# Side-chain changes in a minibinder against an Arcicella XRE family regulator

The target was a DNA-binding XRE family transcriptional regulator from Arcicella.

Target sequence: MNNIEETATKLRRIREIFGYSQEYVAERMGISQPAYWQKENGKRVPSDVRFQQIAELYSLSMEDLKFGELNTVLIKVHEIQIEILKKKMG

Starting binder: MSLRELIALLQEIIEDHMPDDPYPPDPLAEVGPEELRPSPAARRRRARRNRRIAAAGRRALPRARRRLQ

The predicted pose of the binder on its target:
């Protein structure tokens, strides 16, 4: 189980790896940018609905996003990005 | 859905659709593919939508709270 600060750090790091702005993620979730900013800065804990939206955006499981250890999740995210790049080169 | 669950949902809706304020700069706001950045018109449409949704929540929340009493 991760605390609010660990969740915020995971959200920020994942978004940065994908190269997304906070505005883009908020738009994909159907919420305002300030609302997303609050979740990424440890001011609000995302609801399960919001976690599911974020997990779908990044092709991660809810379990990895909510409960995964930071470094383990970041390795998975980098692997996803590598696969995306391989498809673009093919 | 119970009245308590409805009140919690309305609070979430209001919070998640708060209007834009000056926020700390997002270092990735100007990075990334151009096609991922909303146009000024799209930003205005989203701002209007968010205001409408939050206002509807703010109107409904006191009524739901009174019904709980």
């Amino acid at each position: 189980m991760n605390n609010i600060e660990e969740t915020a750090t995971k959200l920020r790091r994942i978004r940065e790896i994908f190269g997304y702005s906070q505005e883009y993620v908020a738009e994909r979730m159907g919420i305002s940018q300030p609302a997303y900013w609050q979740k990424e800065n440890g001011k609000r804990v995302p609801s399960d609905v919001r976690f599911q939206q974020i997990a779908e955006l990044y092709s991660l499981s809810m379990e990895d996003l909510k409960f995964g250890e930071l470094n383990t999740v970041l390795i998975k995210v980098h692997e996803i990005q590598i696969e995306i790049l391989k498809k673009k080169m093919g | 859905m119970s009245l308590r669950e409805l009140i919690a949902l309305l609070q979430e809706i209001i919070e998640d659709h708060m209007p834009d304020d000056p926020y700390p700069p997002d270092p990735l706001a100007e990075v990334g593919p151009e096609e991922l950045r909303p146009s000024p018109a799209a930003r205005r449409r989203r701002a209007r939508r968010n205001r409408r949704i939050a206002a509807a929540g703010r109107r409904a929340l006191p009524r739901a709270r009174r019904r709980l009493q």

Every structure and outcome here came from computational prediction, and none was measured in a laboratory.

## Design 1: Asn50His

Predicted binding fell sharply with Asn50His. Asn50, in the binder's second helix, had only grazed target Ile31 and Ser32, yet with histidine the binder could not be placed reliably. The ring may have been too bulky, though such light contact hardly explained so large a loss.

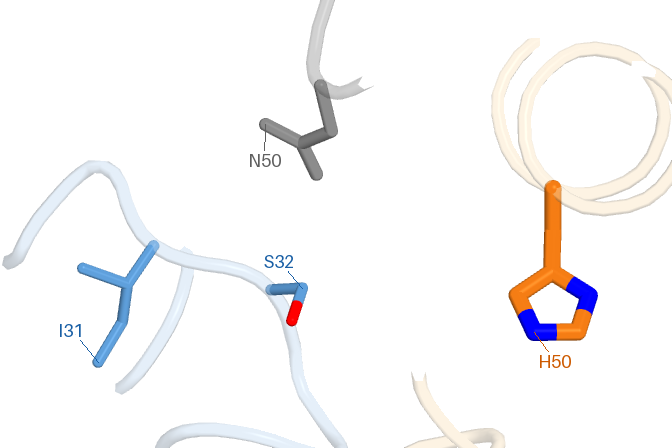
Asn50His overlaid on the earlier pose, with the old side chain gray, the new one orange, and target Ile31 and Ser32 blue. Dashes in these pictures mark polar contacts in a single prediction; only those that persist from model to model count as bonds in the text.

## Design 2: Met18Ile

After Met18Ile, computed affinity held about level. This binder loop residue kept its hydrogen bond to target Ser32, as suits a bond made through the backbone. Isoleucine added packing against target Pro34, and binder Arg49 paired with target Glu27, but binder Asp16 lost touch with target Ala35. Methionine was retained.

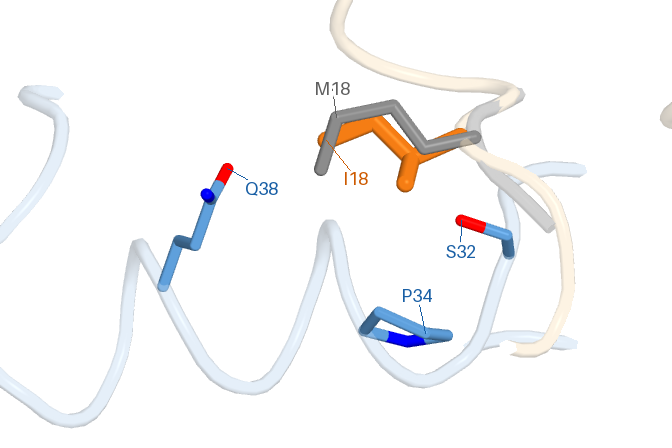
Met18Ile with target Ser32, Pro34 and Gln38.

## Design 3: Asp16Phe

Asp16Phe appeared to impair modelled binding severely. Asp16, in the binder's first helix, had formed salt bridges with target Lys39 and Arg50, rested against Ile31 and Ala35, and shared a backbone hydrogen bond with Ser32. Phenylalanine gave no dependable complex, probably because a neutral side chain could not pair with those positive charges.

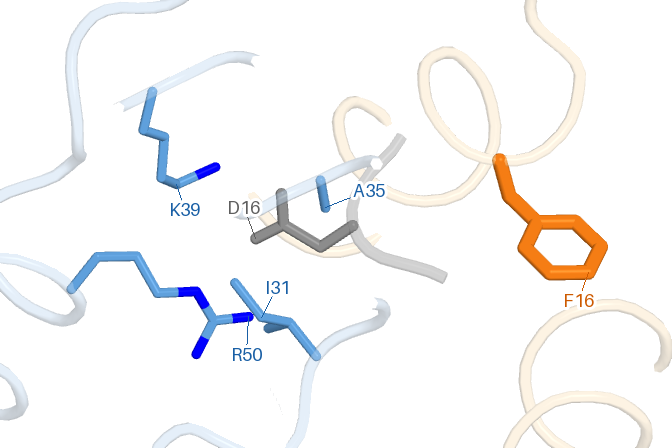
Asp16Phe overlaid on the earlier pose, with target Ile31, Ala35, Lys39 and Arg50.

## Design 4: Arg46Glu

With Arg46Glu, the binder was predicted to hold the target far less firmly. From the second helix, Arg46 had made salt bridges to target Glu23 and Glu27. Reversing its charge likely turned attraction into repulsion, and the binder's placement became uncertain.

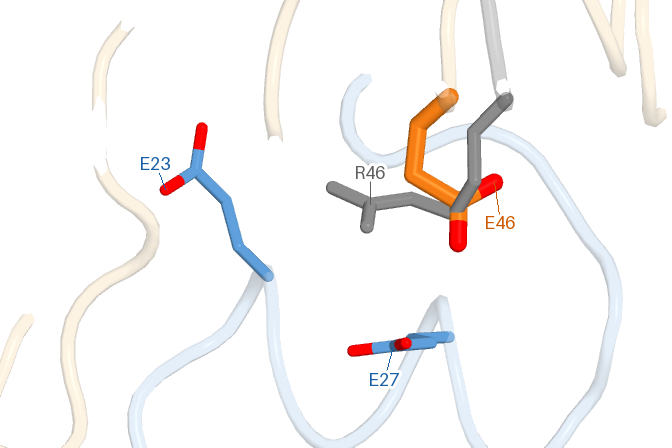
Arg46Glu with target Glu23 and Glu27.

## Design 5: Glu15Leu

When Glu15Leu was applied, contact with the target was expected to weaken greatly. Glu15, in the binder's first helix, had formed a salt bridge with target Arg44. Leucine had no charge to offer, which may explain why no convincing complex emerged.

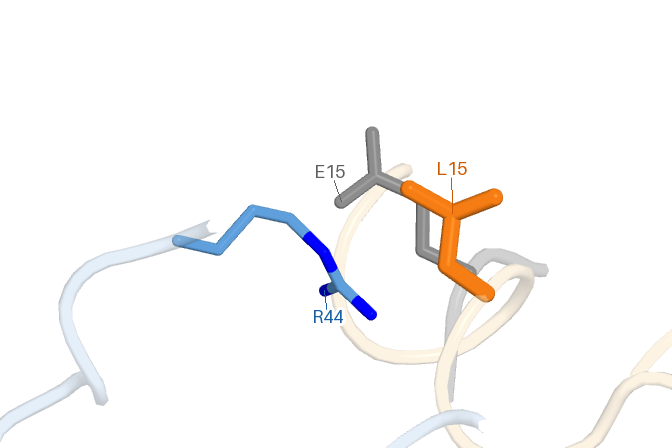
Glu15Leu with target Arg44.

## Design 6: His17Tyr

Predicted binding went down with His17Tyr. Tyrosine kept this first-helix position's hydrogen bond to the backbone of target Gly30 and added packing against Gly30 and Ile31, while binder Met18 reached target Gln38. However, binder Asp26 now lay near target Glu40, and repulsion between these acids may have outweighed the added contact.

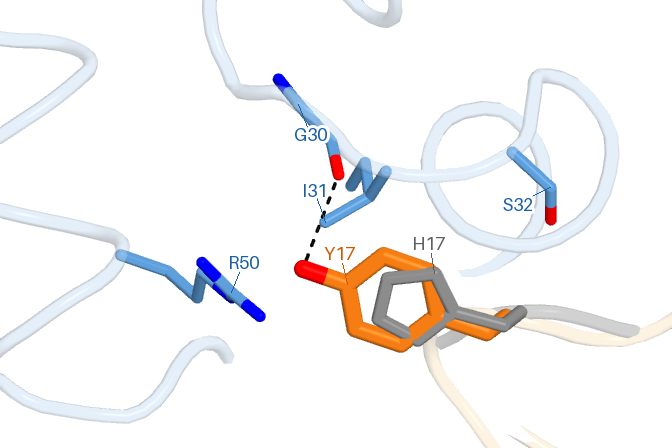
His17Tyr with target Gly30, Ile31, Ser32 and Arg50.

## Design 7: Glu12Arg, Leu28Ile and Asn50Pro

As a result of Glu12Arg, Leu28Ile and Asn50Pro, computed affinity decreased steeply. In the binder, first-helix Glu12 had hydrogen-bonded to target Ser47 and paired with target Arg50, loop Leu28 had leaned on target Glu16, and Asn50 had brushed target Ile31 and Ser32. No reliable arrangement remained. Arginine may have repelled target Arg50, isoleucine may have fitted differently, or proline may have disrupted the second helix, but the effects could not be separated.

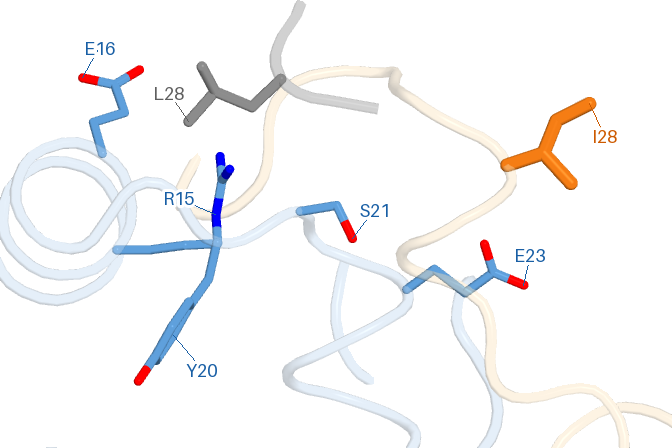
Leu28Ile overlaid on the earlier pose, with target residues including Glu16, Tyr20 and Ser21.

## Design 8: Asp26Glu

Asp26Glu appeared to impair predicted binding badly. Asp26, in the binder's loop, had nestled against target Gln22 and hydrogen-bonded to its backbone. Glutamate preserved the charge but left the complex poorly defined, suggesting that this bond depended on aspartate's shorter reach.

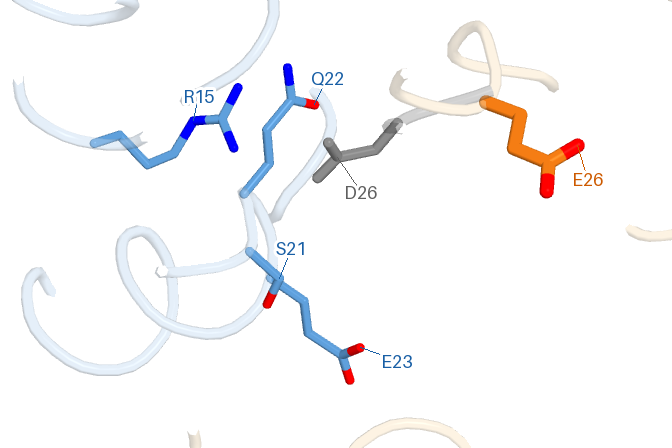
Asp26Glu with target Arg15, Ser21, Gln22 and Glu23.

## Design 9: Arg67Leu

With Arg67Leu, the modelled binder held the target less firmly. Arg67, late in the binder's second helix, had made no lasting contact with the target, yet the leucine variant could not be positioned with confidence. The contacts did not explain this result.

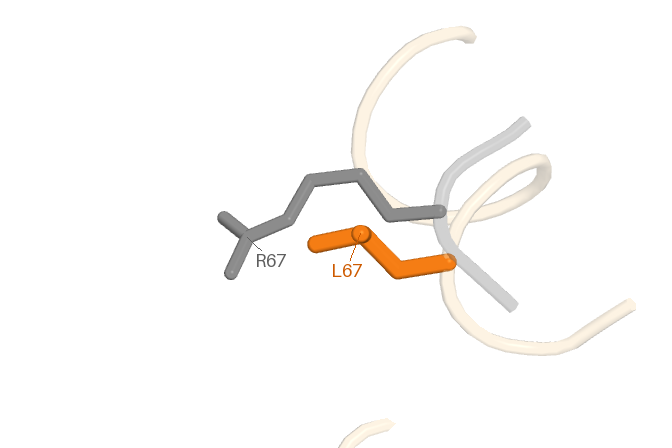
Arg67Leu, with no target residue near enough to be drawn.

## Design 10: Asp26Leu

Once Asp26Leu was applied, the binder's grip was expected to weaken greatly. Leucine's side chain could not replace the loop's hydrogen bond to the backbone of target Gln22, and no trustworthy pose emerged. Together with Asp26Glu, this suggested a need for a side chain both short and polar. The starting binder remained the best design so far.

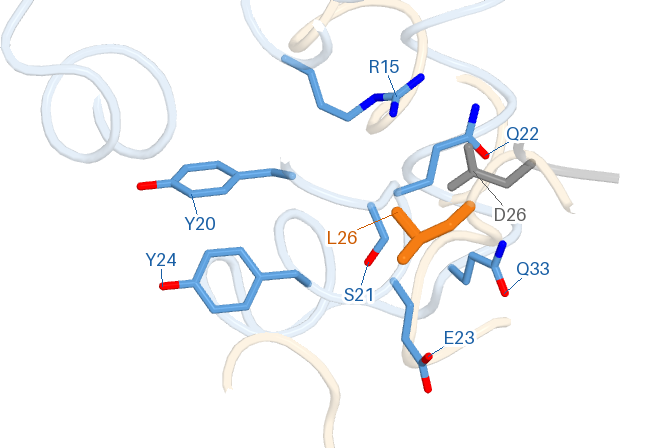
Asp26Leu overlaid on the earlier pose, with target residues including Ser21, Gln22 and Glu23.

## Design 11: Gly32Met

Predicted binding went up with Gly32Met. Gly32, in the binder's loop, had only skimmed target Gly19, whereas methionine lay against target Tyr20, Ser21 and Tyr24. Its flexible, nonpolar side chain probably covered aromatic surface that glycine could not reach. Binder Asp26 also gained contact with target Ser21, and binder Leu28 with target Gly19. The change was carried forward.

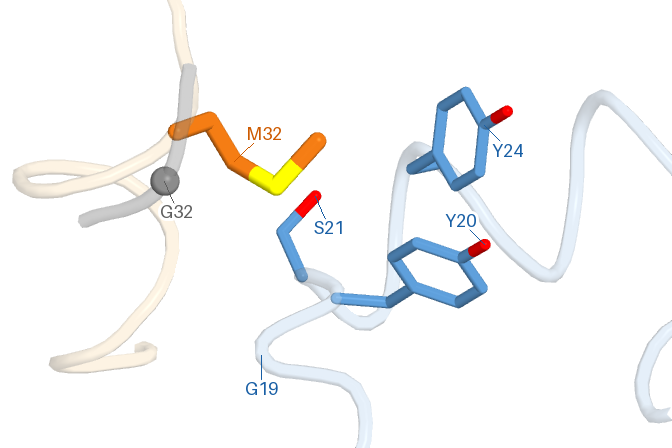
Gly32Met with target Gly19, Tyr20, Ser21 and Tyr24.

## Design 12: Pro24Tyr, Val31Leu and Leu68Ala

As a result of Pro24Tyr, Val31Leu and Leu68Ala, computed affinity increased over the best design so far. In the binder's loop, Pro24 had rested on target Trp37. Tyrosine kept that contact, reached target Pro34 and made a backbone hydrogen bond to target Gln33, while binder Tyr23 let go of Pro34. Binder Glu12 traded its salt bridge with target Arg50 for a hydrogen bond to the backbone of target Ser47.

Binder positions 31, in the loop, and 68, in the second helix, made no consistent target contact before or after. The tyrosine was thus a plausible contributor, but it was never tested alone. All three changes were kept.

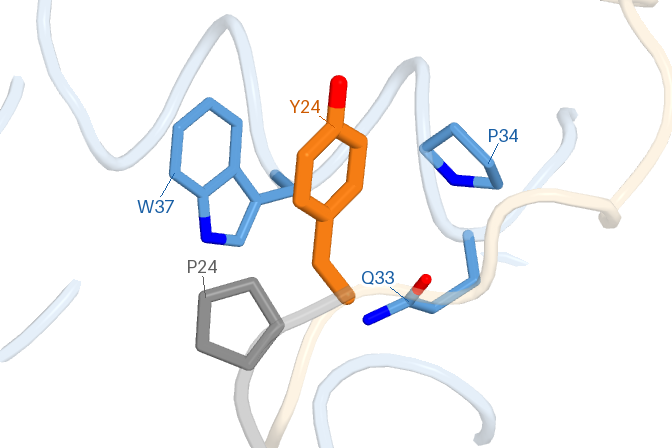
Pro24Tyr with target Gln33, Pro34 and Trp37.

## Design 13: Asp20Gln

Asp20Gln appeared to impair modelled binding severely. In the best design so far, loop residue Asp20 had hydrogen-bonded to the backbone of target Gln33 and touched target Pro34. The longer, neutral glutamine may have been unable to reproduce that geometry. The binder's position became uncertain, and aspartate stayed.

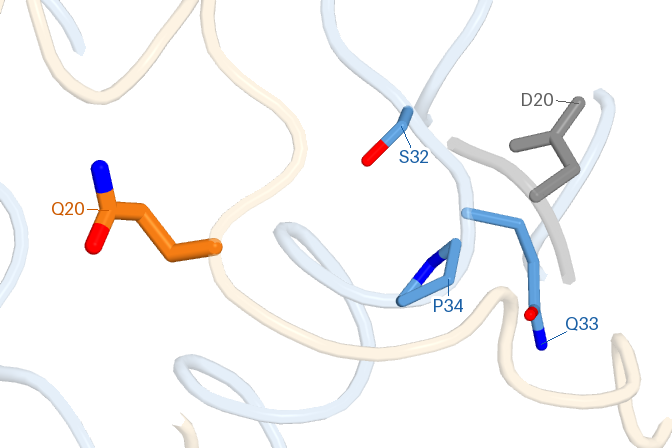
Asp20Gln overlaid on the earlier pose, with target Ser32, Gln33 and Pro34.

## Design 14: Leu36Arg

With Leu36Arg, the binder was predicted to hold the target more firmly. Arginine lay against target Tyr24, as leucine had at this loop position. Its charge may have suited target Glu23 and Glu27, although it formed no salt bridge.

Elsewhere, binder Glu12 regained target Arg50 in place of the Ser47 backbone, and binder Pro25 met target Trp37. Less favorably, binder Asp26 approached the like-charged target Glu23, and binder Arg46 lost its packing against that glutamate. These mixed shifts left the cause unclear. The change was carried forward.

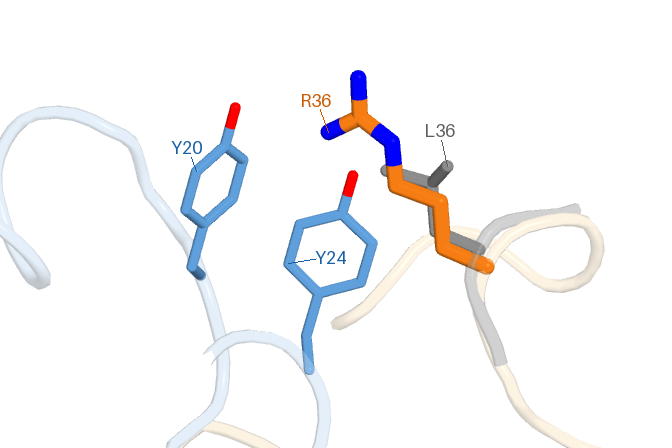
Leu36Arg with target Tyr20 and Tyr24.

## Design 15: Asp16Leu

When Asp16Leu was applied, contact with the target was expected to weaken sharply. Leucine was closer to aspartate in shape than phenylalanine had been, yet it too gave no dependable complex. This pointed to the lost salt bridges with target Lys39 and Arg50 more than to bulk alone. The change was dropped.

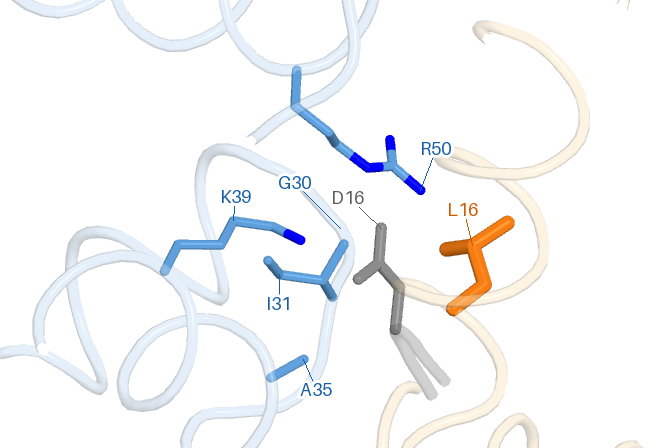
Asp16Leu overlaid on the earlier pose, with target Gly30, Ile31, Ala35, Lys39 and Arg50.

## Design 16: Asp16Tyr

Predicted binding fell steeply with Asp16Tyr, and the binder again could not be placed reliably. A polar hydroxyl on a large ring was apparently no substitute for a compact negative charge beside target Lys39 and Arg50. Aspartate was retained.

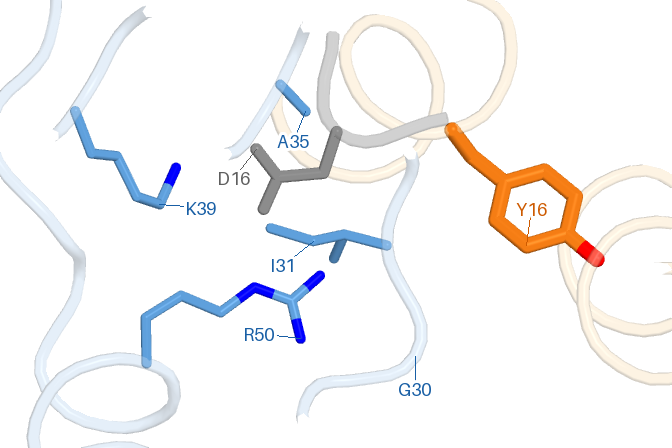
Asp16Tyr with target Gly30, Ile31, Ala35, Lys39 and Arg50.

## The resulting binder and the target's preferences

Design 14 was the best overall, with far better predicted binding than the start and a confidently modelled interface. It carried Pro24Tyr, Val31Leu, Gly32Met, Leu36Arg and Leu68Ala.

Final binder: MSLRELIALLQEIIEDHMPDDPYYPDPLAELMPEERRPSPAARRRRARRNRRIAAAGRRALPRARRRAQ

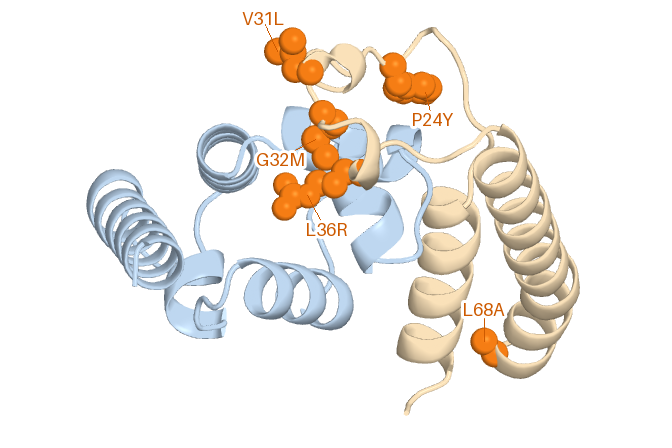
The whole final complex, with the target pale blue, the binder pale orange and the side chains that differ from the start as orange spheres.

The predictions favored complementary charges on the binder's helices. The acidic Glu12, Glu15 and Asp16 faced target Lys39, Arg44 and Arg50, while the basic Arg43, Arg46 and Arg49 faced target Glu23 and Glu27. Single changes supported this most directly at binder positions 15, 16 and 46.

In the binder's loop, they favored short aspartates at positions 20 and 26 near the target's backbone, and larger side chains over its exposed rings. Methionine at 32 covered target Tyr20 and Tyr24, and arginine at 36 also lay on target Tyr24. Tyrosine at binder position 24, supported only as part of a combined change, covered target Pro34 and Trp37.

The predictions argued against removing or reversing paired charges, lengthening the loop aspartates, and placing tyrosine at binder position 17 or histidine at 50. Overall, they favored adding packing from the loop while keeping the charged and hydrogen-bonding side chains in place.